# A nanobody against a Thalassotalea phospholipid transport protein

The starting design was a nanobody that sat against a mostly helical face of its target, the phospholipid transport system transporter-binding protein from Thalassotalea.

Target sequence, possibly a single domain: MTVKITMNDDGIALAGELTQATITQALEKQSVRFFEQKNVTIDLAGIVKVDTAGLAWLLTLVELASSQSSKVCFTHLSTELQNLVKLSAVDSFLPSH

Starting nanobody: QVKLQESGGGLVQPGGSLRLSCASSVPLKGILIMGWYRQAPGKQRELVAGILRSGLPSYADSVKGRFTISRDDAKNTVFLQMNSLTTEDTAVYYCNARLLLSGGLYRYWGQGTQVTVSS

Computed backbone of the complex, before any changes:
């Protein structure tokens, strides 16, 4: 139902779903704190469902990181997310390992 | 609804240059991604270049180093500077906008502008 956020010294982990239903104003407000460090890794291993609203939100995190002079990298992208990125032709905008 | 109007296509010799323009009916700051696609006769439409509203560009491998995408927020216009053109660049070029709205990313297309590279 919601996106769970775990922030620690090793980075940020997201769990749950990244969908129209879960990308809320509250989540967007929480993400402002993601980029206080210069380099931020966001682990997506816990994401079990993603749609185009979720993908758009990840792209807004890239924009937010840039605006705060931070760099973001996403790890453990699911096959579903990788396919959505390719179908949407945005793979070069979404830094990942 | 977003309306996109391409211009700047035409006939050019190999090695020549063209600059395409795409005017948007809405402010560019409301558009997450502006992009250029192209479709040659008998081929599938393919991505050429894209630019996030932050200004971060992306290019297809076939055009890197030759094409430059840019944006002018004051004119609500995105540009594609195409240098060192070859006959392989002959296609209809389409402007594309992707907006983040309730429900996700929505796509809007222009009507296209013809680019022909021929000696």
């Amino acid at each position: 139902m919601t996106v769970k956020i775990t922030m620690n010294d090793d980075g940020i982990a997201l769990a749950g779903e990244l969908t129209q239903a879960t990308i809320t104003q509250a989540l967007e407000k929480q993400s402002v704190r993601f980029f206080e460090q210069k380099n931020v890794t966001i682990d997506l291993a816990g994401i079990v469902k993603v749609d185009t609203a979720g993908l758009a939100w990840l792209l807004t995190l890239v924009e937010l990181a840039s605006s705060q002079s931070s760099k973001v990298c996403f790890t453990h992208l699911s096959t579903e997310l990788q396919n959505l990125v390719k179908l949407s032709a945005v793979d070069s905008f979404l830094p990942s390992h | 609804q977003v309306k996109l109007q391409e211009s700047g296509g035409g006939l050019v010799q190999p090695g020549g240059s063209l600059r395409l323009s795409c005017a948007s009916s809405v402010p560019l700051k409301g558009i997450l991604i502006m992009g250029w696609y192209r479709q040659a006769p008998g081929k599938q439409r393919e991505l050429v270049a894209g630019i996030l509203r932050s200004g971060l560009p992306s290019y297809a491998d076939s055009v890197k180093g030759r094409f430059t995408i840019s944006r002018d927020d004051a004119k609500n216009t995105v540009f594609l500077q195409m240098n060192s053109l070859t006959t392989e660049d002959t296609a209809v070029y389409y402007c594309n906008a992707r907006l983040l709205l309730s429900g996700g990313l929505y796509r809007y297309w222009g009507q296209g502008t013809q680019v022909t590279v021929s000696s």

Numbering ran sequentially along each chain, without an antibody scheme. In CDR1, Leu32 lay against target Ala56 and Leu59, and Ile33 against target Phe93. CDR2 met the same ring through Leu52 and Ser58, while its Arg53 formed a salt bridge with target Glu63. In CDR3, Leu100 and Leu105 covered target Ala56, and Arg98 and Arg107 hydrogen-bonded to the target backbone at Ser88 and Leu87, respectively. All structures were computed, and every statement about binding was a prediction from a modelled interface, not a measurement.

## The CDR2 turn and the flanks of CDR3

The first design, with tyrosine in place of Ser54 and asparagine in place of Arg107, was predicted to bind better. It became the template, the best design so far and the base for further edits. Tyr54 packed against target Glu63, which serine had only grazed, and the backbones of Tyr54 and Gly55 hydrogen-bonded to it. The Arg53 salt bridge disappeared, and Asn107 found no steady partner. Backbone bonding may have outweighed those losses, though neither edit was tested alone.

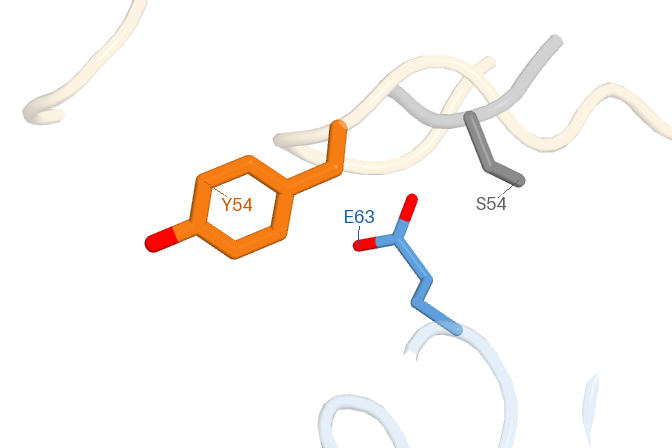
Tyrosine (orange) in place of Ser54 (gray), beside target Glu63 (blue). The close-ups each come from a single predicted structure, whose polar contacts are dashed; a bond that most other predictions lack is treated as absent in the text.

With lysine in place of Gly50 and valine in place of Gly104, predicted affinity decreased. The glycines had just brushed target Phe93 and Thr52, respectively. Either larger side chain might have caused crowding, but no reliable pose emerged to show it.

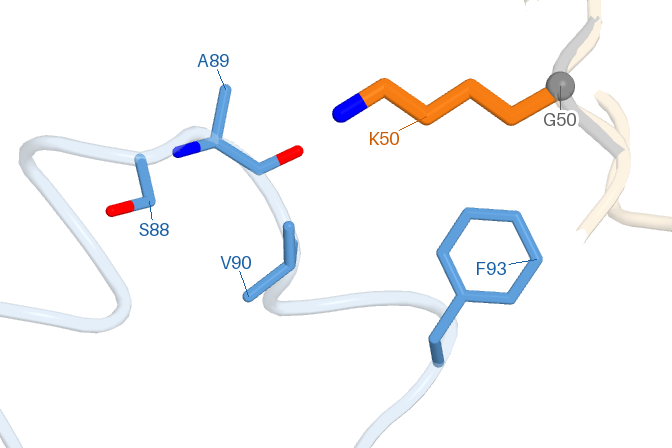
Lysine in place of Gly50, laid onto the template's pose near target Ser88, Ala89, Val90 and Phe93.

Glycine in place of Arg53, together with phenylalanine in place of Leu56, was predicted to destabilize the complex greatly. Both original residues had bonded to target Glu63 through their backbones, and Leu56 had also leaned on target Val62. The design could not be placed with confidence, and either edit might have disturbed the turn.

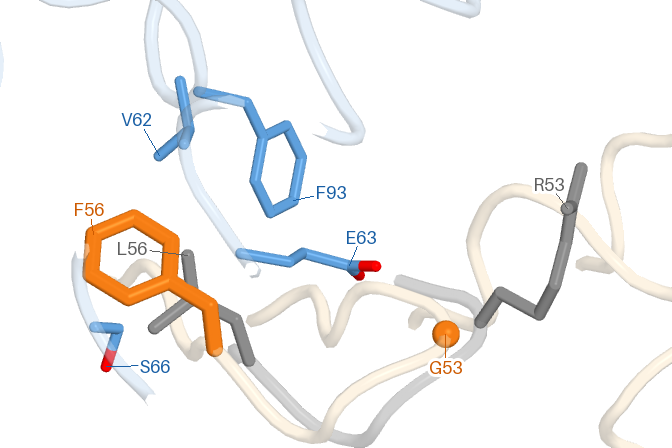
Glycine in place of Arg53 and phenylalanine in place of Leu56, with target Val62, Glu63, Ser66 and Phe93.

A design with proline in place of Leu52 was predicted to bind far worse. Leucine had spanned target Glu63 and Phe93. The new pose was uncertain, but proline's short reach and constrained backbone plausibly suited neither that span nor the turn that followed.

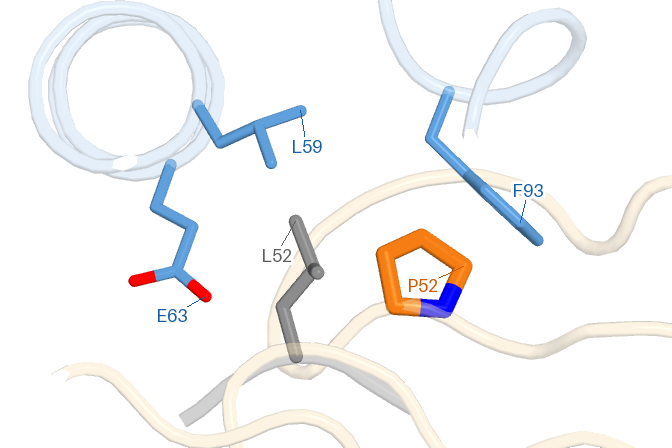
Proline in place of Leu52, near target Leu59, Glu63 and Phe93.

Arginine in place of Gly55 decreased predicted affinity. The glycine backbone had hydrogen-bonded to target Glu63, and no dependable pose was found with arginine. Glycine readily takes backbone angles that strain other residues, which this turn may have required.

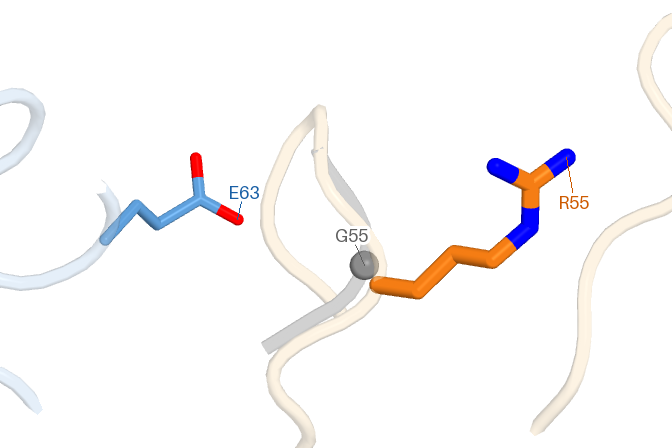
Arginine in place of Gly55, beside target Glu63.

## Packing and backbone bonds in CDR3 and CDR2

Isoleucine in place of Leu105 was predicted to stabilize the complex and was carried forward. Leucine had rested on target Thr52 in the template, whereas isoleucine lay against target Leu87 and Ser88. Binder Leu100 exchanged target Ala53 for Leu55 and Ser88, and the backbone of binder Leu101 bonded to target Thr52. Moving the side chain's branch closer to the backbone apparently reseated the loop without sacrificing hydrophobicity.

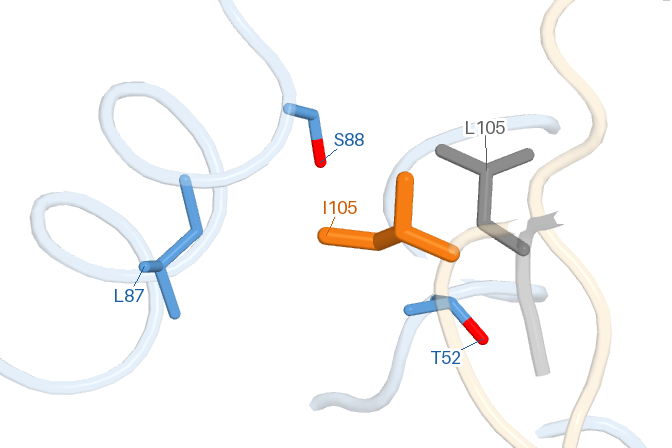
Isoleucine in place of Leu105, with target Thr52, Leu87 and Ser88.

Predicted affinity decreased sharply with glycine in place of Arg53, this time alone. Arginine had bonded to target Glu63 through its backbone, as glycine could in principle, yet no trustworthy pose resulted. Added flexibility may have loosened the turn. This edit could therefore have accounted for the earlier paired loss, leaving the effect of Phe56 unknown.

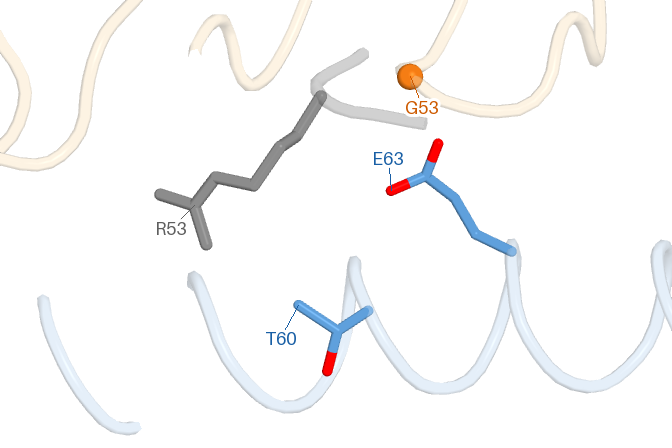
Glycine in place of Arg53, near target Thr60 and Glu63.

The design carrying serine in place of Leu100 and phenylalanine in place of Gly104 was predicted to bind much worse. Leu100 had covered target Thr52, Leu55, Ala56 and Ser88, while Gly104 had scarcely met the target. Without a credible pose, lost hydrophobic cover could not be separated from the bulk of the new ring.

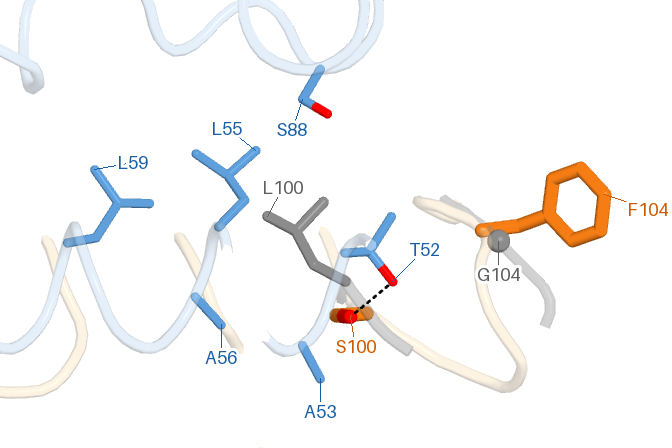
Serine in place of Leu100 and phenylalanine in place of Gly104, around target Thr52, Leu55, Ala56 and Ser88.

Methionine in place of Leu52 and serine in place of Gly104 were together predicted to destabilize the complex. Methionine kept leucine's partners and added target Leu59, while serine stayed marginal. Elsewhere, binder Leu47 and Leu56 gained packing, but Ser58 lost its bond to target Ser92, and Leu100 left target Leu55 and Ser88. Those losses may have mattered more than the gains.

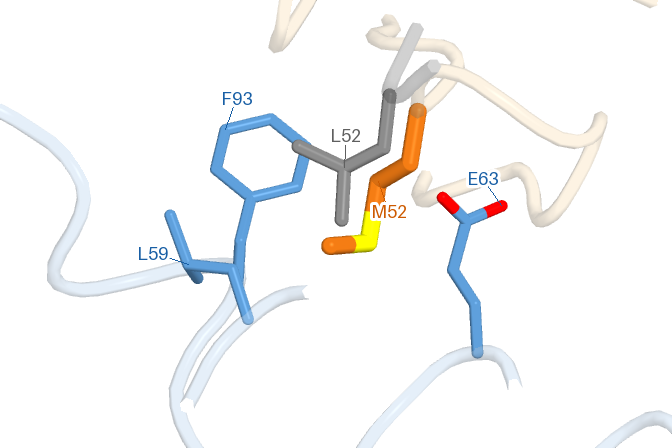
Methionine in place of Leu52, among target Leu59, Glu63 and Phe93.

With asparagine in place of Tyr54, the nanobody was predicted to bind worse. Asparagine kept the same kinds of contact with target Glu63, and the Arg53 salt bridge returned. However, the glutamate lost its backbone bonds from binder Gly55 and Leu56 and its packing with Leu52. This again suggested that the backbone cradle was worth more than the salt bridge.

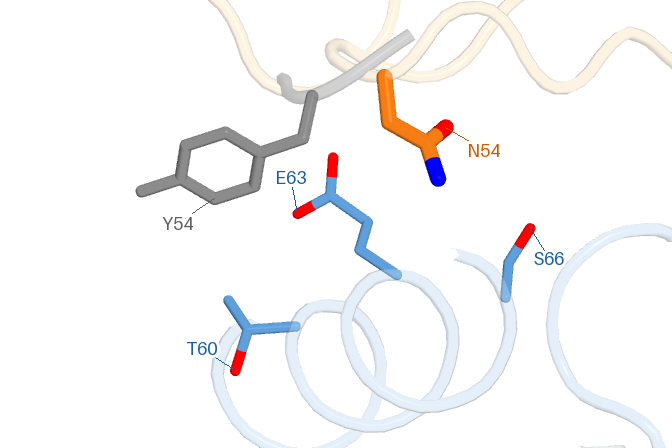
Asparagine in place of Tyr54, with target Thr60, Glu63 and Ser66.

## The rim of the interface and the Phe93 patch

Aspartate in place of Ser102 left predicted affinity about the same and was not kept. It still touched target Gln20, but lost serine's hydrogen bond there and brought a negative charge near target Asp51. Exposure to water may have softened both costs.

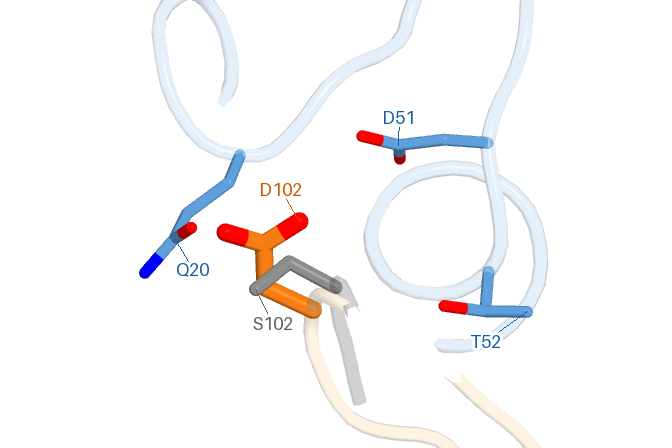
Aspartate in place of Ser102, near target Gln20, Asp51 and Thr52.

The next design combined asparagine in place of Leu32, lysine in place of Ser58 and histidine in place of Asn107. Predicted affinity increased greatly, and all three entered the template. His107 bonded to the backbone of target Leu87 and packed against target Ser88, where asparagine had been idle. Lys58 stayed on target Phe93 without serine's hydrogen bond, and Asn32 largely withdrew from the target. Binder Arg98 shifted its bond from the backbone of target Ser88 to Ala89, while Leu56 gained packing and Leu100 lost some. Histidine was a plausible contributor, but the credit belonged to the set.

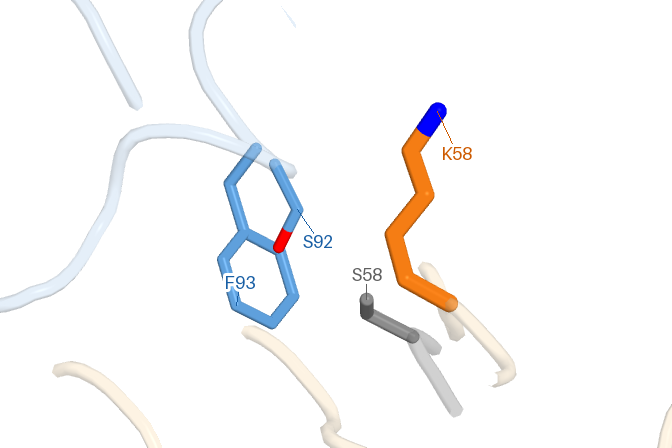
Lysine in place of Ser58, beside target Ser92 and Phe93.

Lysine in place of Leu52 was predicted to destabilize the complex severely. Leucine had sat between target Glu63 and Phe93, and lysine gave no convincing pose. Despite the nearby glutamate, partly burying a charge here was probably too costly.

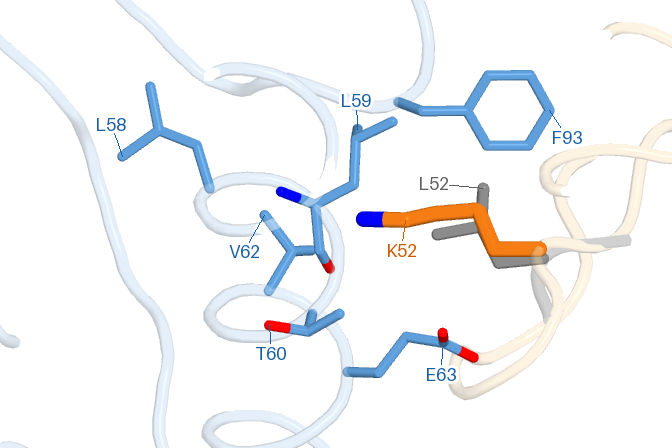
Lysine in place of Leu52, laid onto the template's pose near target Leu59, Val62, Glu63 and Phe93.

With valine in place of Leu56 and threonine in place of Ser102, the design was predicted to bind about as well, so the template stood. The shorter valine lost target Val62 but kept its packing with target Glu63 and Ser66 and its backbone bond. Threonine gained a hydrogen bond to target Gln20. The effects may have been small or may have cancelled.

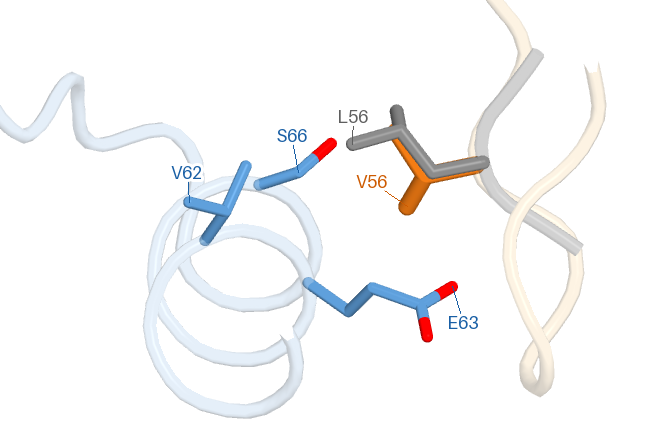
Valine in place of Leu56, with target Val62, Glu63 and Ser66.

Histidines in place of Lys58, Leu100 and Ser102 decreased predicted affinity. His58 added packing against target Ser92, His100 added target Thr52 and a hydrogen bond to target Ser88, and His102 remained peripheral. These richer contacts did not explain the loss, although a polar ring may have suited target Leu55 and Ala56 less than leucine did.

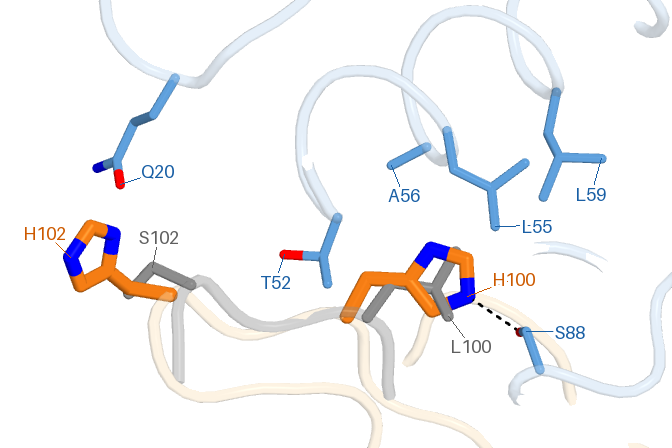
Histidines in place of Leu100 and Ser102, around target Gln20, Thr52, Leu55, Ala56 and Ser88.

Tyrosine in place of Leu52 increased predicted affinity and joined the template. It kept target Glu63 and Phe93, reached target Val62, and hydrogen-bonded to the Phe93 backbone. Framework Leu47 also met that phenylalanine, though binder Ile33 left target Val90. A flat ring tipped with a hydroxyl seemed to suit a hydrophobic patch edged by free backbone.

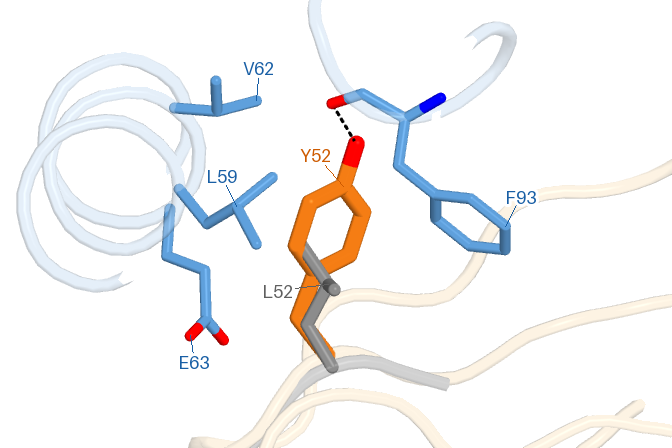
Tyrosine in place of Leu52, among target Leu59, Val62, Glu63 and Phe93.

A design with leucine in place of Ile51 and tryptophan in place of Tyr52 was predicted to bind far worse. Position 51 went from slight contact to none that held. Tryptophan added target Leu59 but lost tyrosine's hydrogen bond, and the backbones of Arg53, Tyr54 and Gly55 all released target Glu63. The larger ring, its altered neighbour, or both may have displaced the turn.

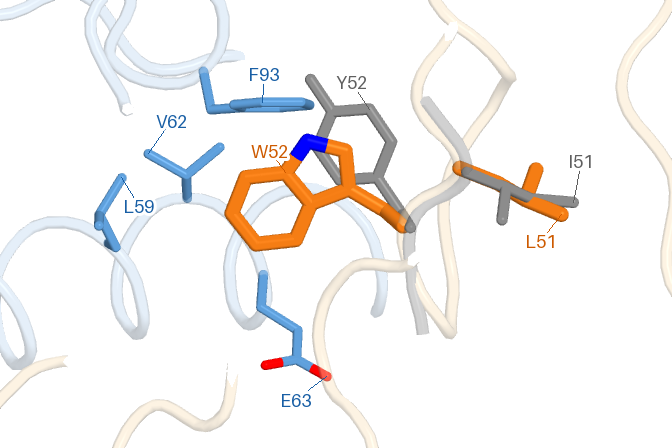
Leucine in place of Ile51 and tryptophan in place of Tyr52, with the template laid onto the new pose near target Leu59, Val62, Glu63 and Phe93.

## The whole interface

The best design was the template carrying Asn32, Tyr52, Tyr54, Lys58, Ile105 and His107. It was predicted to bind far better than the start, with a confidently modelled interface.

Its sequence: QVKLQESGGGLVQPGGSLRLSCASSVPLKGINIMGWYRQAPGKQRELVAGIYRYGLPKYADSVKGRFTISRDDAKNTVFLQMNSLTTEDTAVYYCNARLLLSGGIYHYWGQGTQVTVSS

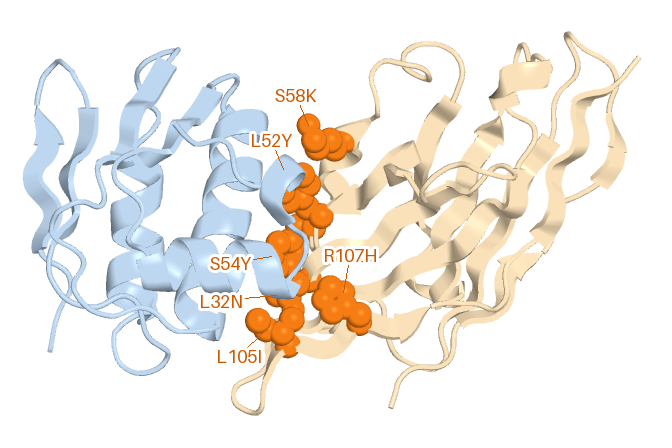
The final complex, with the target pale blue, the binder pale orange and side chains that differ from the start as orange spheres.

The predictions favored a CDR2 turn that held target Glu63 through the backbone of binder residues 53 to 56, with arginine at 53, tyrosine at 54, glycine at 55 and leucine or valine at 56. Around target Phe93, they favored tyrosine at binder position 52, supported by Ile33, Leu47 and Lys58. In CDR3, they favored aliphatic side chains, with Leu100 over target Leu55 and Ala56 and Ile105 against target Leu87 and Ser88, while Arg98 and His107 bonded to the target backbone. Binder position 102 appeared tolerant.

The predictions disfavored proline or lysine at 52, glycine at 53, asparagine at 54 and arginine at 55. Methionine or tryptophan at 52, polar residues at 100 and replacements for Gly50 or Gly104 also fared poorly, but were only tried alongside other edits. Above all, they favored keeping the backbone cradle around target Glu63 over gaining extra packing or a salt bridge.